# Reading the interface between a minibinder and HigA-2

The starting design was an 80-residue minibinder that laid two helices against the N-terminal region of the bacterial antitoxin HigA-2. All structures and binding outcomes described here were computed, and none was measured.

Target sequence: MTRKKRNSRILQEVHEMASDLHRIGLIDKRRMREFDALCHLDVHEMPPQKIKSLRQQARVSQAVFAALLNTSVSTVQKWEIGDKKPSGPSLKLLNLIERKGLEAVL

Starting binder sequence: DEDPPLSDEDLALEKILMRHLRASVKTSLAKRFRRFLERNPGASPAKIARVKRELRRQLDITALAFRTRLRRLFRDDDDD

Predicted starting complex, target first:
Amino acid sequence: MTRKKRNSRILQEVHEMASDLHRIGLIDKRRMREFDALCHLDVHEMPPQKIKSLRQQARVSQAVFAALLNTSVSTVQKWEIGDKKPSGPSLKLLNLIERKGLEAVL
Amino acid sequence: DEDPPLSDEDLALEKILMRHLRASVKTSLAKRFRRFLERNPGASPAKIARVKRELRRQLDITALAFRTRLRRLFRDDDDD
Repeated sequence: MTRKKRNSRILQEVHEMASDLHRIGLIDKRRMREFDALCHLDVHEMPPQKIKSLRQQARVSQAVFAALLNTSVSTVQKWEIGDKKPSGPSLKLLNLIERKGLEAVL
Repeated sequence: DEDPPLSDEDLALEKILMRHLRASVKTSLAKRFRRFLERNPGASPAKIARVKRELRRQLDITALAFRTRLRRLFRDDDDD
């Protein structure tokens, strides 16, 4: 077994251990996200209120946000009210904005 | 105990994970201590010291359990 494949399996177990500690309150949400990143998990789904919060923190309109994400204003509006879920490239860009700020996609 | 020593790569990974774990738990316990002080403004110095000691013990026990389980993962992960 390669070292990289072995480490990936170990980090999956570590993520489960950290999730248990988070569930009982010994690791808060911010620190749990850092464990997610350390364990190299795939991009996570983004709830509507988080998408809206990211846009508002970046201080851009829905139209500007849509342009930056190469999507329509209607799509951003639907994301923010929960009528549509981001997928594919849009979800990856939203995760990148969450981690590194809006400047990562400019 | 006669377990073989971890490889340099395993030790480096363990160091990173344990540092992150200890920092994460310490942050949560610091919030609990702040809440204790807010809820108990008249607490004696002896009471405060006792609470600090209990929180430190919880950090140490949590870190030990995590490290022990992590080391088992390193050693159980051989060929199939």

Along the binder's first helix, E9 formed a salt bridge with target R3, and D10 with target R3 and R6. Binder L17 rested on target L11 and V14, H20 on F35 and L38, L21 on F35, and S24 on I27 and R31. Further along, binder S28 hydrogen-bonded to the backbone of target L26, and binder K31 paired with target D28.

The second helix brought binder T62, F66 and R69 against the target's M17 and L21 patch. Binder L73 lay against target E13, F74 against I10, and D77 paired with R6 and R9. Each candidate was made from, and compared with, the best design up to that point, called the reference.

## D80→E

The replacement D80→E made no appreciable difference to predicted binding. Neither acid held a steady contact with the target from this last position in the binder's tail. Nearby, binder D78 picked up a salt bridge with target R6, but the starting design remained the reference.

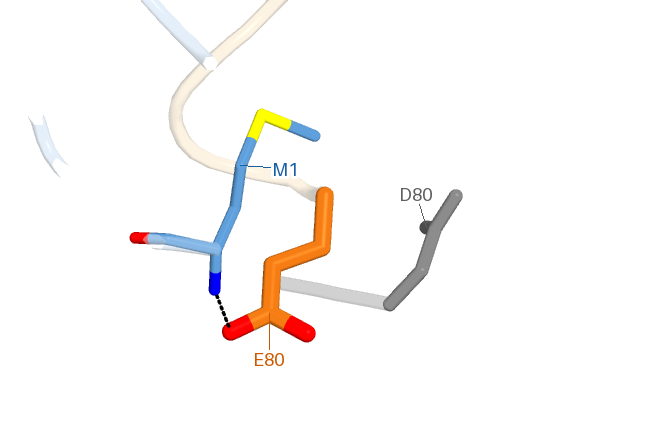
D80→E beside target M1, with the old side chain in gray, the new one in orange and target residues in blue. The close-ups each come from a single predicted structure, whose polar contacts are dashed; the text counts only contacts that most of the models share.

## D77→E

Carrying D77→E, the binder was predicted to bind about as well as the reference. The aspartate, at the end of the second helix, had paired with target R6 and R9 and made a backbone hydrogen bond to R6. Glutamate kept the R9 salt bridge and still leaned on R6, but lost its polar links to that residue. Those links appeared dispensable, and the reference was unchanged.

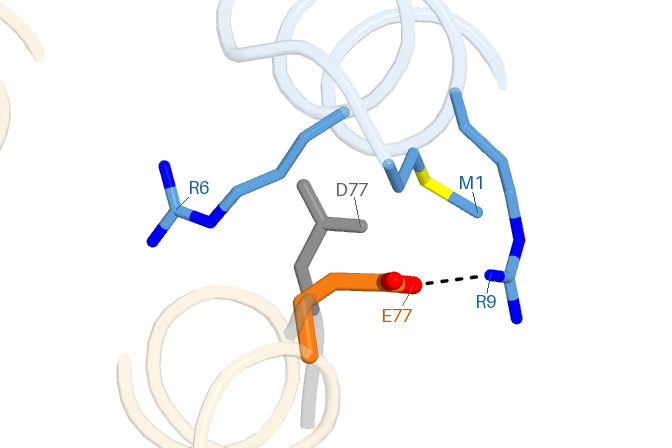
D77→E with target M1, R6 and R9.

## F66→Y and R69→M

With F66→Y and R69→M together, predicted binding fell sharply. In the second helix, F66 had covered target M17 and L21, and R69 had lain along M17. The candidate could not be placed reliably on the target, so its contacts were unknown. A tyrosine hydroxyl may have been costly to bury on this nonpolar patch, or the arginine may have been missed, but the two effects could not be separated. The pair was dropped.

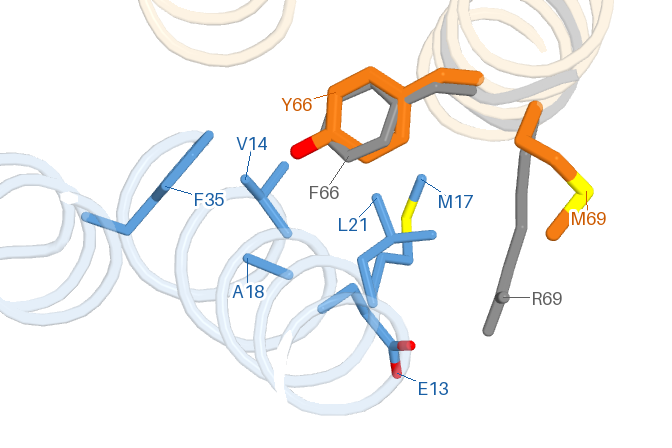
F66→Y and R69→M laid onto the reference pose, with target E13, V14, M17, A18, L21 and F35.

## H20→I

The H20→I candidate behaved as a weaker binder in the prediction. Histidine had reached from the first helix to target F35 and L38, whereas isoleucine met only F35, and binder L17 also lost target L11. Binder K15, I16 and R19 found contacts in the target's C-terminal half, without making up the difference. Isoleucine branches close to the backbone and may have been the wrong shape to reach L38, so histidine stayed.

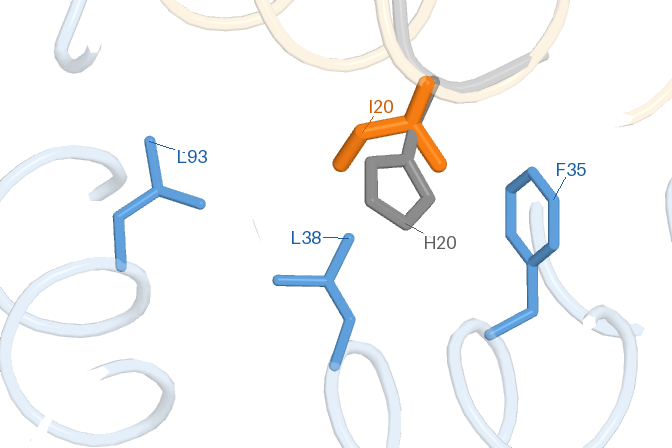
H20→I with target F35, L38 and L93.

## D79→A

Against the reference, D79→A was predicted to bind about equally well. This tail aspartate had only grazed target M1, and alanine made no lasting contact. Binder E9 eased away from target R3 while binder L13 and I16 met target P89 and L93, to no net effect. The charge at position 79 seemed to matter little, and the replacement was not kept.

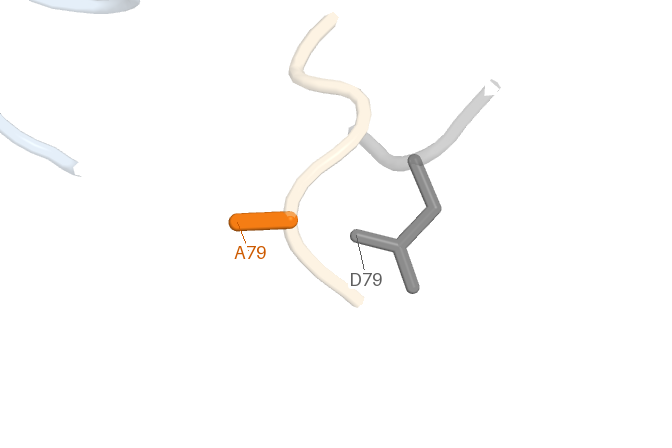
D79→A, with no target residue near enough to be drawn.

## D10→Y and L29→F

Combining D10→Y with L29→F brought a large loss in predicted binding, and no dependable pose emerged. Both sites lay in the first helix, where D10 had paired with target R3 and R6 and L29 had just brushed target L26. Removing an acid from beside those arginines was a plausible cause, although the bulkier phenylalanine could also have contributed. Neither was carried forward.

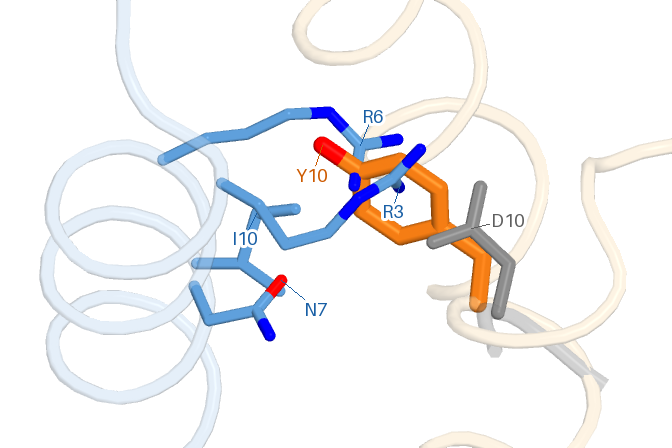
D10→Y laid onto the reference pose, with target R3, R6, N7 and I10.

## S7→W

With S7→W, the modelled interaction was weaker than that of the reference. Serine, in the loop before the first helix, had been in marginal contact with target R3, and tryptophan found no stable partner. Binder D3 gained polar contacts with target T75 and K84, and binder I16 met target L93. These contacts did not explain the loss, and the candidate was set aside.

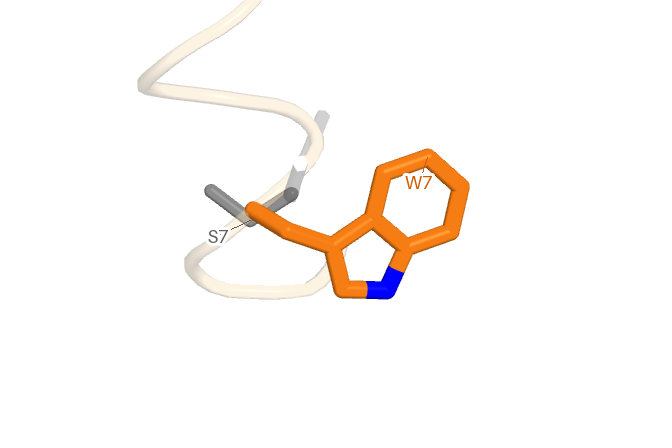
S7→W, with no target residue within drawing range.

## L73→I

For L73→I, predicted binding went down. Leucine had extended from the second helix to lie against target E13, and the isoleucine candidate gave no trustworthy pose. Since the two residues have the same size and similar hydrophobicity, shape or leucine's greater preference for a helix was the likelier explanation. Leucine was retained.

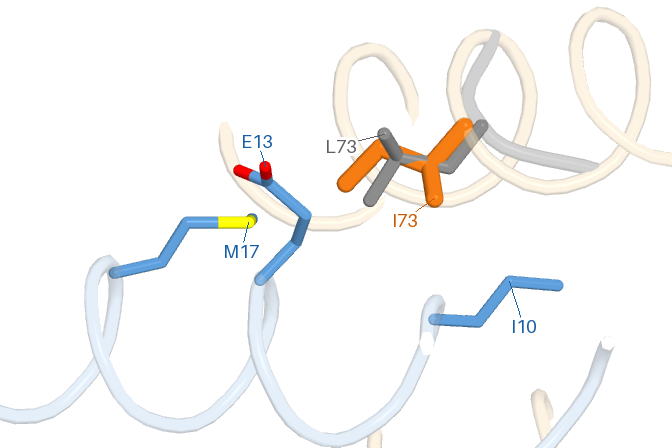
L73→I laid onto the reference pose, with target I10, E13 and M17.

## H20→N and A23→Q

The candidate with H20→N and A23→Q was predicted to be a poorer binder, and its position on the target was uncertain. H20 had contacted target F35 and L38, while A23, a turn further along, had only skimmed target R31. A short, polar asparagine would be expected to cover that hydrophobic pair poorly, but the glutamine's share in the loss was unknown. Both were discarded.

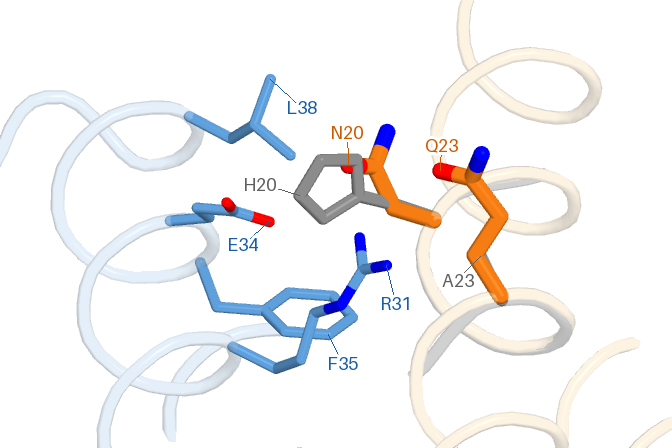
H20→N and A23→Q laid onto the reference pose, with target R31, E34, F35 and L38.

## L13→I

Compared with the reference, L13→I bound worse in the prediction. Leucine had sat at the edge of the first helix's interface, lightly touching target N7 and L11. Isoleucine kept only the faint N7 contact, while binder E9 gained a hydrogen bond to N7. Such small shifts did not clearly account for the result, and the replacement was left behind.

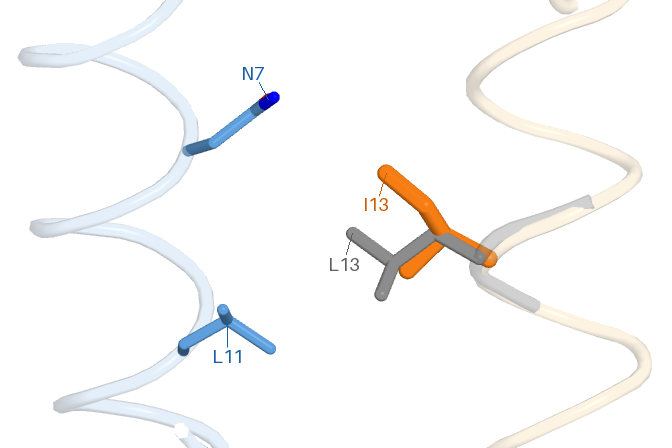
L13→I with target N7 and L11.

## L21→V

Replacing binder L21 with valine, L21→V, left predicted binding essentially unchanged. Both side chains rested on target F35 from the middle of the first helix. A smaller aliphatic group was apparently enough for that ring, but it offered no advantage, so leucine stayed.

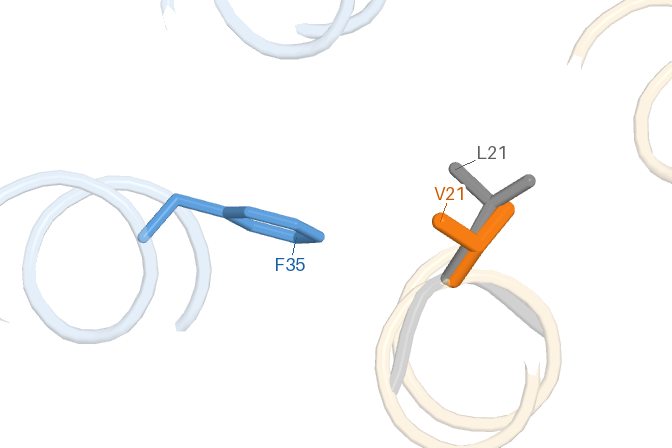
Binder L21→V with target F35.

## K31→L

A binder carrying K31→L was predicted to hold the target less tightly. Lysine, late in the first helix, had formed a salt bridge with D28 in a target loop, and leucine had no steady contact. Binder E9 also shifted from target R3 to P89, and binder L13 settled against target L11 and P89. The missing charge pair was the simplest explanation, and lysine was kept.

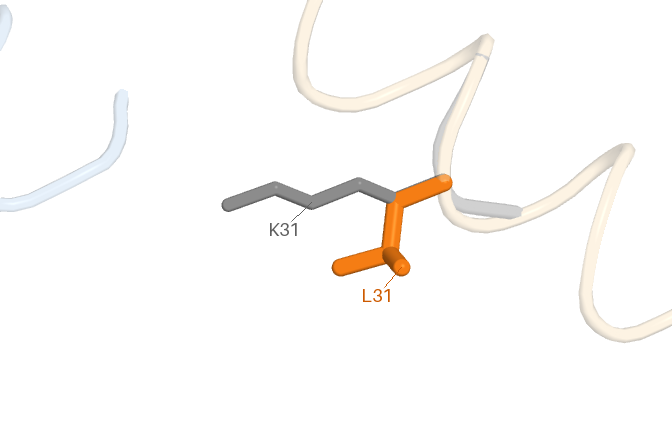
K31→L, with no target residue close enough to show.

## S28→T

With S28→T, predicted binding rose. Threonine preserved the serine's hydrogen bond to the backbone of target L26 and its close contact with that residue, and binder Q58 now met L26 too. Keeping the hydroxyl while adding a methyl group probably suited a loop that offered both an exposed backbone and a hydrophobic side chain. This candidate became the reference.

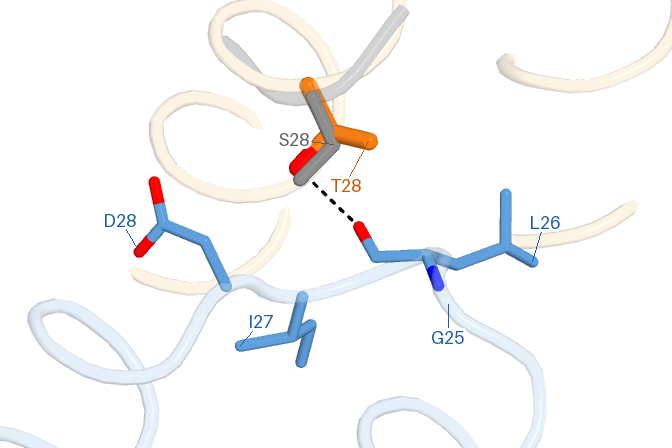
S28→T with target G25, L26, I27 and D28.

## L17→I and S24→A

Adding L17→I and S24→A to the T28 design gave an improved binder in the prediction. Leucine had contacted target L11, V14 and L38 in that reference, whereas isoleucine met only V14, which binder F66 now also reached. Alanine kept the serine's contacts with target I27 and R31. Elsewhere, binder H20 lost target E34, Q58 lost L26, and D77 lost its salt bridge with R6.

The contacts alone did not explain the gain. Alanine favors a helix and spares a hydroxyl from burial against I27, which may have helped, but neither replacement was tested alone. Both entered the reference.

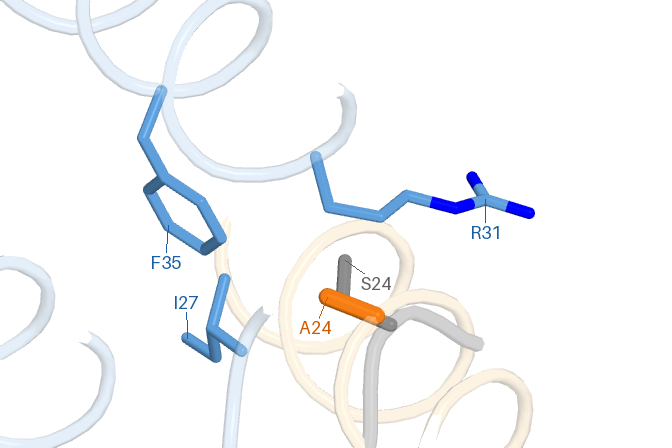
S24→A with target I27, R31 and F35.

## H20→L

Set against the new reference, H20→L was computed to bind about as well. Leucine kept histidine's contacts with target F35 and L38 and added E34, while binder D77 regained contact with target R6 and R9. Unlike isoleucine earlier, leucine reached L38, suggesting that reach and shape mattered more here than the imidazole itself. With no clear gain, histidine remained.

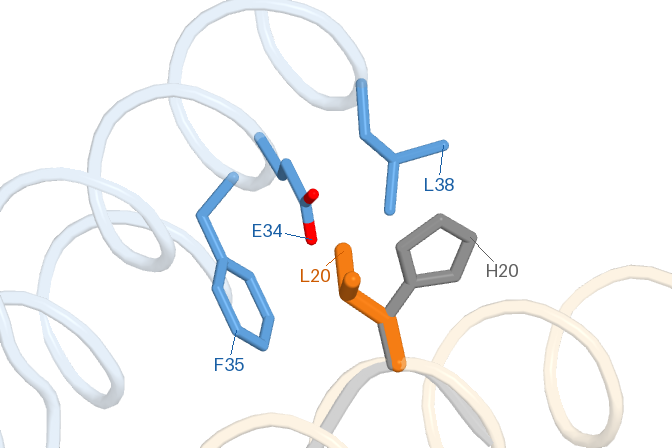
H20→L with target E34, F35 and L38.

## D77→I

The replacement D77→I brought a gain in predicted binding. In this reference the aspartate no longer held a steady contact, whereas isoleucine nestled against target R6, R9 and I10. Binder D78 formed a salt bridge with R6, and binder F66 lost target V14.

Arginine has a nonpolar stem beneath its charged tip. Isoleucine probably exploited those stems together with I10, leaving the neighboring acid to meet the charge. That would also fit the earlier glutamate, which reached the arginines but not I10 and gave no predicted gain. I77 joined the reference.

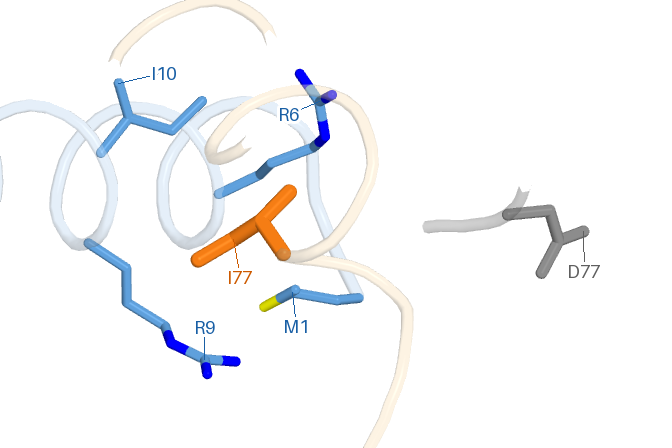
D77→I with target M1, R6, R9 and I10.

## H20→L and R32→M

Carrying H20→L and R32→M, the binder roughly matched the reference in predicted binding. Leucine again added target E34 to the F35 and L38 contacts. Late in the first helix, R32 had hydrogen-bonded to the backbone of target G25, which methionine merely grazed. As H20→L had been neutral in the preceding background, that hydrogen bond was probably not essential. The pair was not adopted.

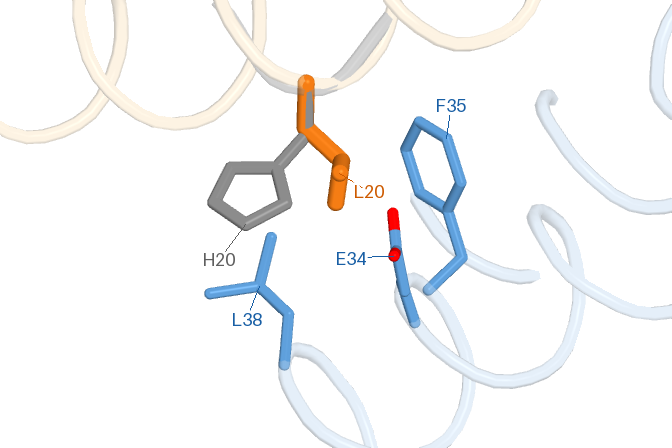
H20→L with target E34, F35 and L38, from the candidate that also carried R32→M.

## The resulting design

The best design carried L17→I, S24→A, S28→T and D77→I. It was predicted to bind far better than the starting design, and its interface was modelled with confidence.

Final binder sequence: DEDPPLSDEDLALEKIIMRHLRAAVKTTLAKRFRRFLERNPGASPAKIARVKRELRRQLDITALAFRTRLRRLFRDIDDD

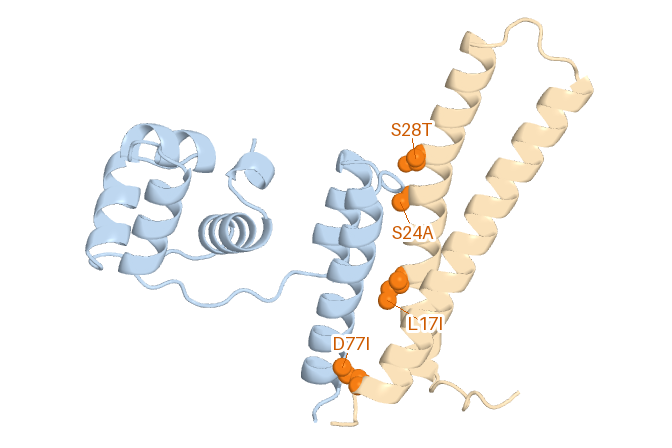
The final complex, with the target in pale blue, the binder in pale orange and the side chains that differ from the start as orange spheres.

## What HigA-2 wants from a binder

The predictions favored a largely hydrophobic two-helix face with complementary charges at its ends. On the first helix, that meant binder I17 against target V14 and a small A24 against target I27 and R31, supported only as a pair. Binder position 20 needed to span target F35 and L38, as histidine and leucine did, while leucine or valine served at 21. Binder T28 suited the L26 loop, with T27 hydrogen-bonding to target R31 nearby.

On the second helix, the predictions favored keeping binder F66 and R69 over target M17, and L73 against target I10 and E13. Binder T62 and F74, never varied, covered target L21 and I10 respectively. At binder position 77, hydrophobic isoleucine was preferred to aspartate. The charge pairs in the favored design were binder D10 with target R3 and R6, D78 with R6, and K31 with D28.

The predictions argued against isoleucine at binder positions 13, 20 and 73, tryptophan at 7 and leucine at 31. They also disfavored the paired replacements at 20 and 23 and, most strongly, those at 10 and 29 and at 66 and 69. Replacements in the last two tail residues offered no predicted benefit.